Client: The target is a tetratricopeptide repeat protein from Pseudanabaena: MKCPVCRAIYRPSRINEDSRSIASTSCHRCGVDLAPLICLHDLALCHHREAIQSYISGDLMEAISQNQRAIALYSSNADFYVLAGQVFALLGELEEAIAAWHKAIEINPKHPKAGELLRILGIVPLV

The starting antibody Fv, numbered sequentially along its heavy (HC) and light (LC) chains, is: VH: QVQLVQSGAEVKKPGSSVKVSCKASGGTLALLVLSWVRQAPGQGLEWMGGINRLMFIDNYAQKFQGRVTITADESTSTAYMELSSLRSEDTAVYYCAREKPYRSRSSSRYGFVMDIWGQGTTVTVSS VL: QSALTQPASVSASPGQSITISCTGTSSDIGGYNYVSWYQQHPGKAPKLLIFDVSRRPSGVSHRFSGSKSGNTASLTISGLQAEDEADYYCASYIRPNVHVFGTGTKVTVL

Here is the predicted structure of the unmutated complex.
Amino acid sequence: MKCPVCRAIYRPSRINEDSRSIASTSCHRCGVDLAPLICLHDLALCHHREAIQSYISGDLMEAISQNQRAIALYSSNADFYVLAGQVFALLGELEEAIAAWHKAIEINPKHPKAGELLRILGIVPLV
Amino acid sequence: QVQLVQSGAEVKKPGSSVKVSCKASGGTLALLVLSWVRQAPGQGLEWMGGINRLMFIDNYAQKFQGRVTITADESTSTAYMELSSLRSEDTAVYYCAREKPYRSRSSSRYGFVMDIWGQGTTVTVSS
Amino acid sequence: QSALTQPASVSASPGQSITISCTGTSSDIGGYNYVSWYQQHPGKAPKLLIFDVSRRPSGVSHRFSGSKSGNTASLTISGLQAEDEADYYCASYIRPNVHVFGTGTKVTVL
Repeated sequence: MKCPVCRAIYRPSRINEDSRSIASTSCHRCGVDLAPLICLHDLALCHHREAIQSYISGDLMEAISQNQRAIALYSSNADFYVLAGQVFALLGELEEAIAAWHKAIEINPKHPKAGELLRILGIVPLV
Repeated sequence: QVQLVQSGAEVKKPGSSVKVSCKASGGTLALLVLSWVRQAPGQGLEWMGGINRLMFIDNYAQKFQGRVTITADESTSTAYMELSSLRSEDTAVYYCAREKPYRSRSSSRYGFVMDIWGQGTTVTVSS
Repeated sequence: QSALTQPASVSASPGQSITISCTGTSSDIGGYNYVSWYQQHPGKAPKLLIFDVSRRPSGVSHRFSGSKSGNTASLTISGLQAEDEADYYCASYIRPNVHVFGTGTKVTVL
């Protein structure tokens, strides 16, 4: 997660369930409170997990709905766009699928799946 | 219109392997989700296995587990089915079929149907 | 898993109606509405006739209809014609990329 003010990388320190009260939610560089952003990302991850389960079961419309909620809460997670593209491609929405995977690469150029999925469609990933 | 064109007939000895190809006209999209189905002389259709390249899933009928491998090559728009340890009972016509998702009237979950079939490949296993 | 059970053959005269049964279990036909039917003429690849229990693809005659009750799906061919003489297979899609075919039914037009 990157700080929205100064772009420093934030890594929450979580050792166990009870360490939450010890972990700092402030950016180490500029001191801004990151707790609201962490909360939104955690909620987005819940919607994304529901989307993955729906996708695996073949409930493609529910997968879209839950994953769109994840993106609306936190738009900077590459995994959300990888899944969006997978669902769009299965539905035959190729332009949307390609756009989603390019967005995933823009967010994380080393994403393990986004480049492979573009190659499966016969498309060379943008660098 | 998508067409699936399979490789020619083969004659094999017991214990050998066969690799049947299935080339899609109109690009690799027909190869994203597909099944292989065989039909022994005078017998019914038997589902062998299938792949979904977008879900990273391959499934095989228990009867063929460990002997069959289904792959696809996006660069040539061609899918393959390899069956090893051939026996005389593997003499059959082998079909590839593209699977198409549809939204069910009775469920939020999508179904899949084999809507486009290859012409079939006759494999004869004889000593 | 085990094939879905169909009658081996059914015959009728032109203009009559026939019904082909397809019986499974709660793990396939009974538990899911992803039932399809395929027509196969001699020497030809199968052709999709019915999906989602009762829906017809574009270009399939309204003489073909499908239904399901409990563990049994049915294909009805009304107004039987000589060109309907073929083998017919039901299939059930039970989970992502897993299908089960029926044993097949030979339809003879007398």

Consultant: Every structure and binding outcome here is a model's prediction, not a measurement.

Client: What does HC Arg53→Asn + Phe56→Ile + Ser108→Ile do?

Consultant: Arg53 rests on target Ile120, Phe56 lies against target Lys113 and Leu117, and Ser108 hydrogen-bonds to target Asp59. Predicted affinity decreases sharply. The model finds no reliable binding arrangement, and any of the swaps could be responsible.

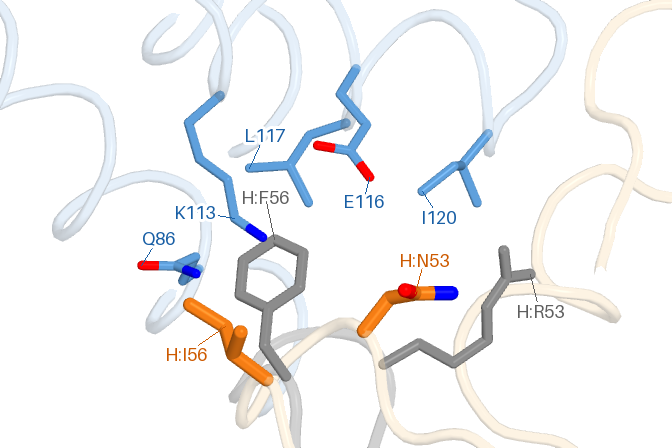
HC Phe56→Ile + Arg53→Asn near target Lys113, Leu117 and Ile120, with old side chains gray, new ones orange and target residues blue. The close-ups each come from a single predicted structure, whose polar contacts are dashed; the text goes by what most predictions agree on, which may be fewer bonds.

Client: And HC Arg53→Ile alone?

Consultant: This changes only the residue on target Ile120. Computed binding goes down, again without a dependable placement. Arginine's reach or charge may matter more than hydrophobicity here.

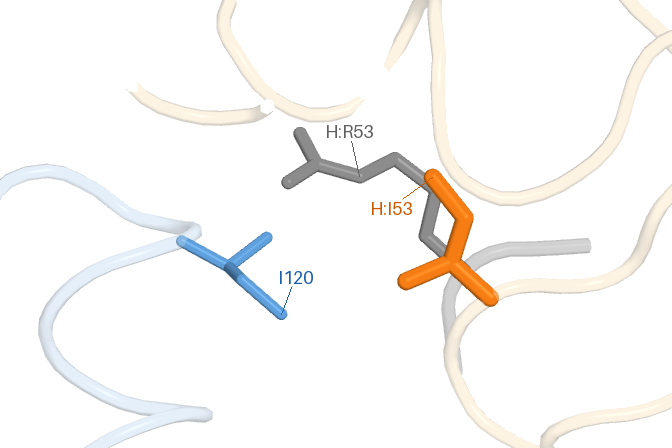
HC Arg53→Ile beside target Ile120.

Client: What about HC Thr28→Ser?

Consultant: Thr28 grazes target Ile120 and Leu121. Predicted affinity is essentially unchanged, so the swap is left out. Serine hydrogen-bonds to the target's Ile120 backbone, evidently to little effect.

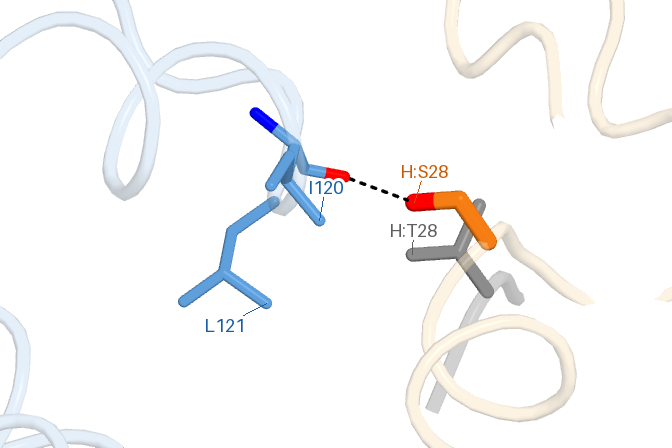
HC Thr28→Ser near target Ile120 and Leu121.

Client: How does LC Pro96→Gln fare?

Consultant: Pro96 brushes target Ile56 and Ser57. The swap is computed to be favorable, making this the best design so far. Glutamine only skims target Ile56, so contacts don't explain the gain.

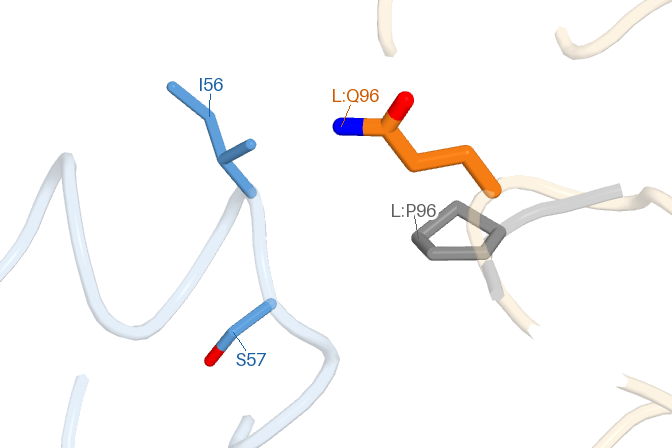
LC Pro96→Gln near target Ile56 and Ser57.

Client: On that design, what about HC Thr28→Ser + Leu29→Ser + Tyr110→Ile?

Consultant: Thr28 grazes target Leu121, and Leu29 rests on target Leu94. Tyr110 contacts target Leu60 and Leu91, with a backbone-to-backbone hydrogen bond to Gly58. Computed binding goes up greatly, and all three swaps are kept. Ser29 has no lasting contact, while Ile110 retains the bond and nestles against target Gly58 and Leu60. A compact side chain may fit better there, but no swap can take sole credit.

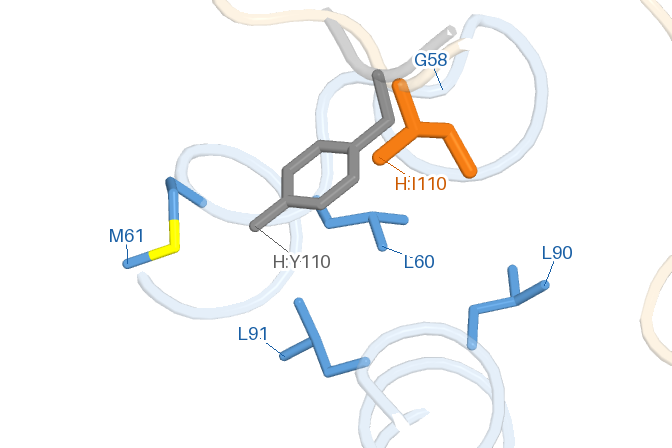
HC Tyr110→Ile near target Gly58, Leu60 and Leu91.

Client: What happens with HC Ser28→Thr + Ile110→Tyr + LC Gln96→Pro?

Consultant: Ser28 skims target residues 120–122, Ile110 sits on target Gly58 and Leu60, and Gln96 now leans on target Ile56. The variant is far less likely to bind, by the model. Tyrosine keeps the backbone bond but trades packing on target Gly58 for Leu91. Only HC Ser29 remains of the earlier swaps, so it seems insufficient alone.

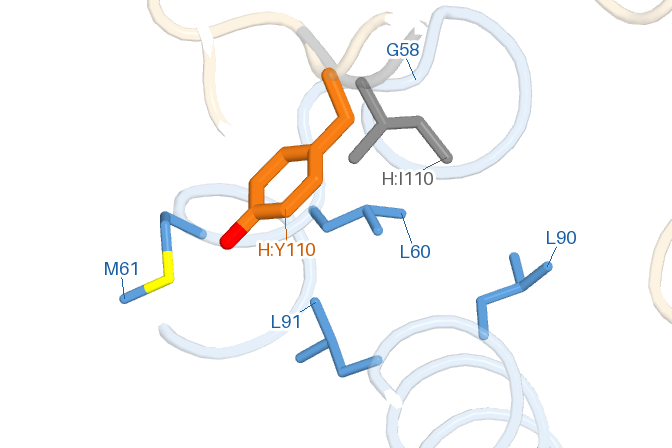
HC Ile110→Tyr near target Gly58, Leu60 and Leu91.

Client: And HC Ser28→Ile + Arg109→Gly + LC Gln96→Leu?

Consultant: Ser28 and Gln96 start as before, and Arg109 lies along the target's Gly58–Asp59 loop. This is expected to hurt badly. Ile28 and Leu96 meet target Leu121 and Ile56, respectively, but Gly109 hardly reaches the loop. Losing a positive charge near the aspartate is one possible cause.

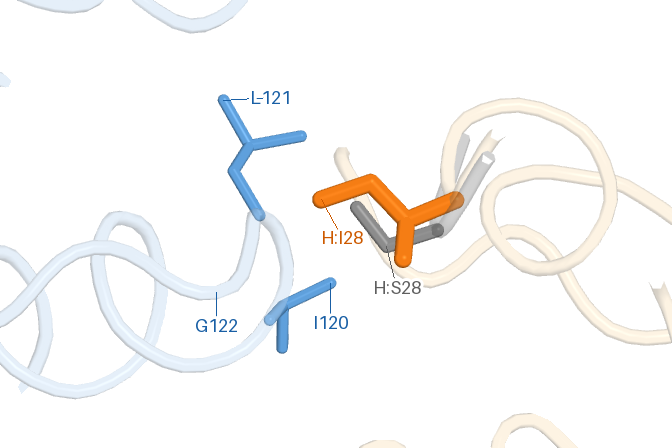
HC Ser28→Ile near target Ile120, Leu121 and Gly122.

Client: How about HC Arg53→Tyr + Met55→Lys + Arg109→His?

Consultant: These rest on target Ile120, Tyr55 and the Gly58–Asp59 loop, respectively. The combination is computed to be strongly unfavorable, and is dropped. Those contacts persist, and Lys55 and His109 add hydrogen bonds to the target's Ile56 backbone and Ser57. The bonds may not repay losing two arginines or putting a charge in a hydrophobic spot.

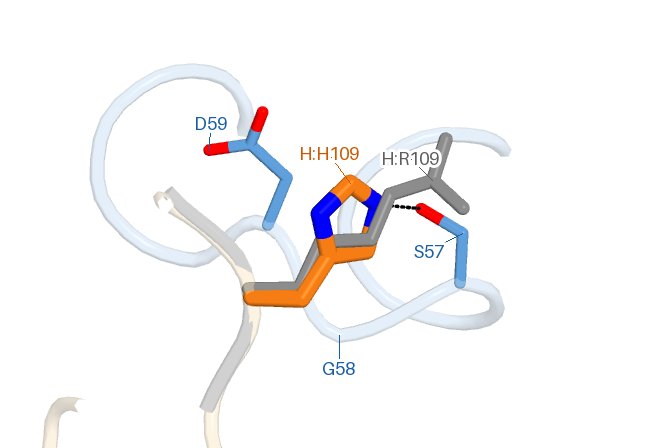
HC Arg109→His near target Ser57, Gly58 and Asp59.

Client: What does HC Met55→Phe do?

Consultant: Met55 lies against target Tyr55. Predicted affinity decreases. The ring reaches target Gln86 too, but HC Leu54 loses its backbone bond to target Tyr55, and HC Ile110 eases off target Gly58. The rigid bulk may shift the fit.

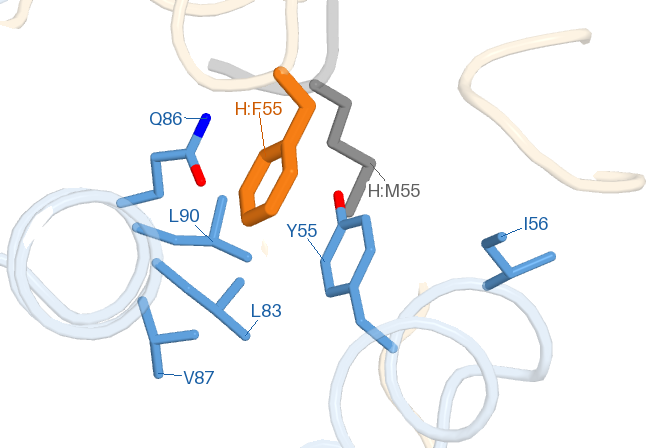
HC Met55→Phe near target Tyr55, Gln86 and Leu90.

Client: And HC Met55→Val?

Consultant: The same contact with target Tyr55 is involved. Computed binding goes down steeply, with no trustworthy complex emerging. Valine is short and branched, so together with phenylalanine it suggests a need for methionine's length and flexibility.

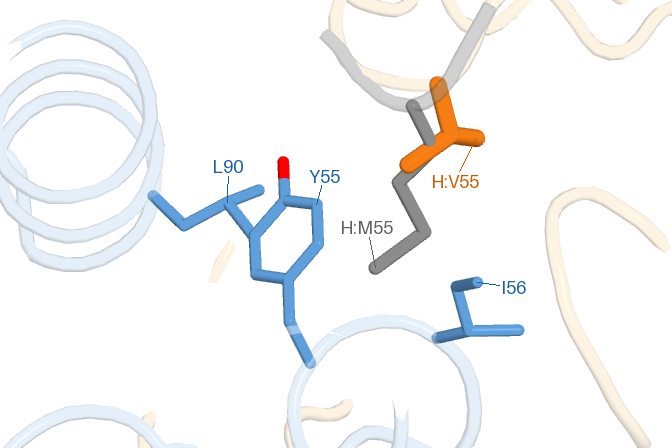
HC Met55→Val near target Tyr55, Ile56 and Leu90.

Client: What about HC Leu54→Phe?

Consultant: Leu54 sits against target Ala89 and Leu90, with backbone hydrogen bonds to Tyr55 and Gln86. The swap is expected to hurt considerably. Phenylalanine keeps all that and reaches target Trp101, but HC Pro101 loses contact with target Leu90. The ring may be too large.

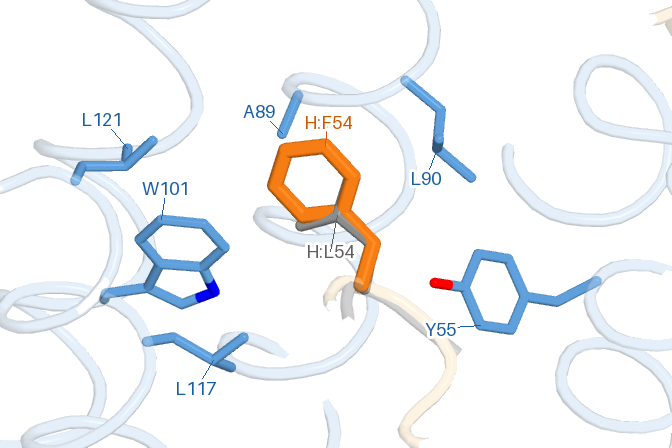
HC Leu54→Phe near target Ala89, Leu90 and Trp101.

Client: And HC Leu54→Gln?

Consultant: It replaces the same leucine on target Ala89 and Leu90. The model makes this variant much less likely to bind. Glutamine preserves the contacts, so the probable cost is burying a polar amide among hydrophobic residues.

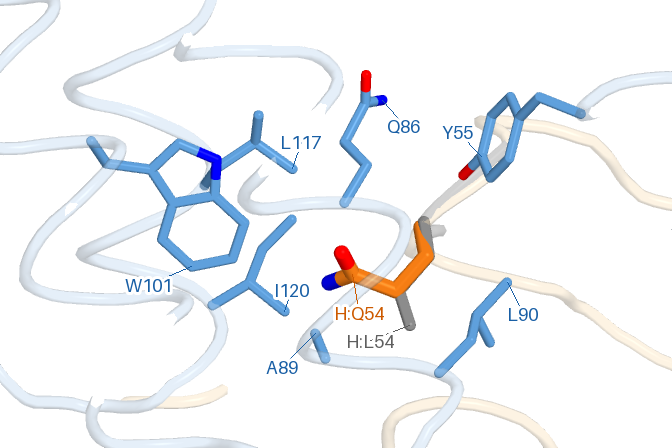
HC Leu54→Gln near target Gln86, Ala89 and Leu90.

Client: What of HC Leu54→Ile?

Consultant: Again the leucine on target Ala89 and Leu90 goes. Predicted affinity increases, and this becomes the best design so far. Isoleucine gives up the backbone bond to target Tyr55 but keeps the one to Gln86 and now presses against that residue too. HC Met55, Phe56 and Arg103 pick up target Leu90, Glu116 and Met61, respectively. Different branching at the same size probably seats the loop better.

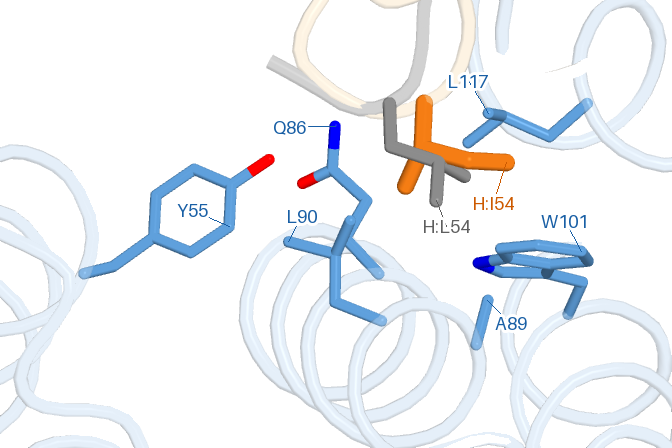
HC Leu54→Ile near target Gln86, Ala89 and Leu90.

Client: How does HC Phe112→Val fare?

Consultant: Phe112 now only brushes target Leu90. The swap is computed to be unfavorable. Valine makes no consistent contact, but so little is lost that the ring may mainly support its own loop, CDR-H3.

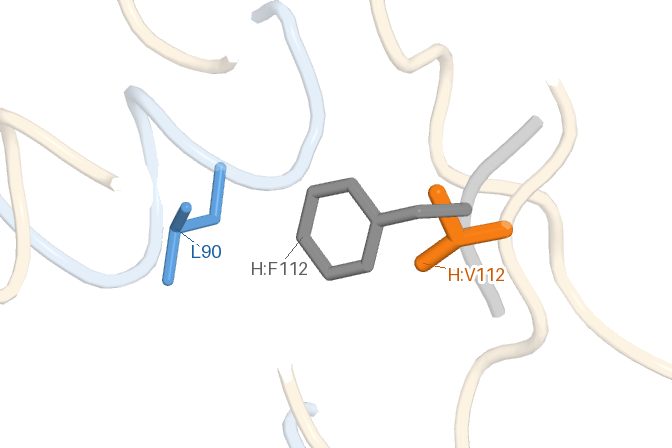
HC Phe112→Val near target Leu90.

Client: And HC Ser106→Arg + Arg109→Tyr + LC Gln96→Phe?

Consultant: Ser106 has no regular partner, Arg109 lies on target Gly58 and Asp59, and Gln96 grazes target Ile56. Computed binding goes down. Arg106 finds no partner either, Tyr109 extends to target Ser57, and Phe96 rests on target Ile56. Lost charge near target Asp59 could contribute, though it isn't isolated.

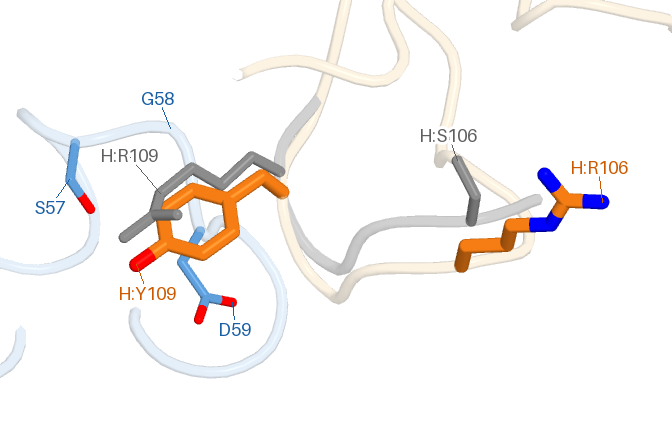
HC Arg109→Tyr + Ser106→Arg near target Ser57, Gly58 and Asp59.

Client: What about HC Gly111→Ile?

Consultant: Gly111 has no steady contact with the target. Predicted affinity decreases markedly. Isoleucine has none either, but neighboring HC Ile110 shifts its packing from target Gly58 toward Leu91. The loop may need a bend or tight space that suits glycine.

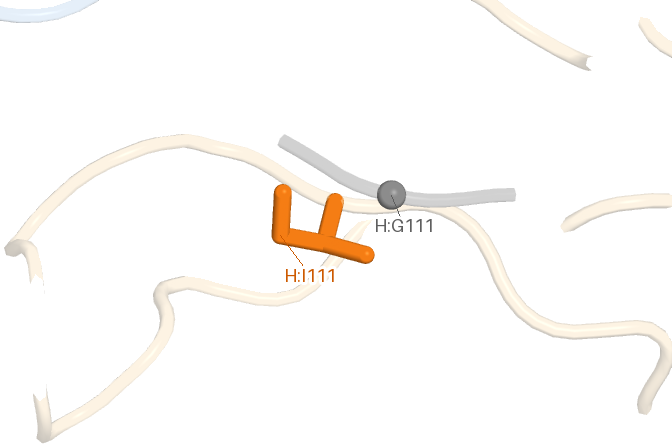
HC Gly111→Ile, with no target residue close enough to draw.

Client: And HC Ser29→Gln?

Consultant: Ser29 just skims target Leu94. Computed binding holds about level, so serine stays. Glutamine settles against that leucine, but this contact appears to matter little.

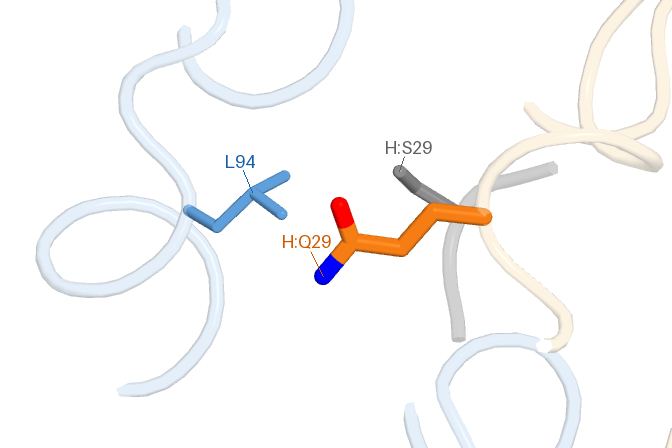
HC Ser29→Gln near target Leu94.

Client: Which design is best overall, and what does this target want?

Consultant: It carries HC Thr28→Ser + Leu29→Ser + Leu54→Ile + Tyr110→Ile + LC Pro96→Gln. By the model it is far more likely to bind than the start, and its interface is confidently predicted: VH: QVQLVQSGAEVKKPGSSVKVSCKASGGSSALLVLSWVRQAPGQGLEWMGGINRIMFIDNYAQKFQGRVTITADESTSTAYMELSSLRSEDTAVYYCAREKPYRSRSSSRIGFVMDIWGQGTTVTVSS VL: QSALTQPASVSASPGQSITISCTGTSSDIGGYNYVSWYQQHPGKAPKLLIFDVSRRPSGVSHRFSGSKSGNTASLTISGLQAEDEADYYCASYIRQNVHVFGTGTKVTVL

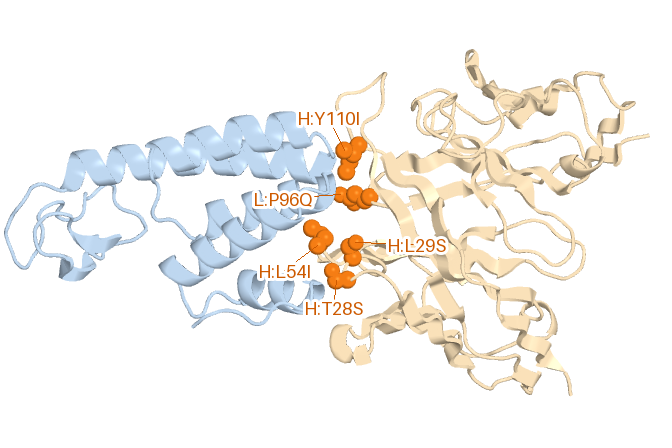
The whole final complex, with the target pale blue, the binder pale orange and side chains that differ from the start as orange spheres.

Consultant: The predictions favor a closely fitted, largely hydrophobic CDR-H2 against the target's helices. HC 54 does best with isoleucine on target Gln86, Ala89 and Leu90, and HC 55 with flexible methionine on target Tyr55 and Leu90. HC Arg53 on target Ile120 is worth keeping. HC Phe56 covers target Lys113, Glu116 and Leu117, though it is never varied alone.

At the target's Gly58–Asp59 loop, the favored design has HC Ser108 bonding to Asp59, Arg109 alongside, and Ile110 backbone-bonded to Gly58. These side chains change only in combinations, so their individual roles are less certain. Nearby, the model prefers glycine at HC 111 and phenylalanine at HC 112, and it favors glutamine over proline at LC 96. HC 28 and 29 appear tolerant of small polar residues.

The predictions argue against an aromatic or polar side chain at HC 54, a ring or short branch at HC 55, and bulk at HC 111. Extra contacts alone do not reliably raise predicted affinity.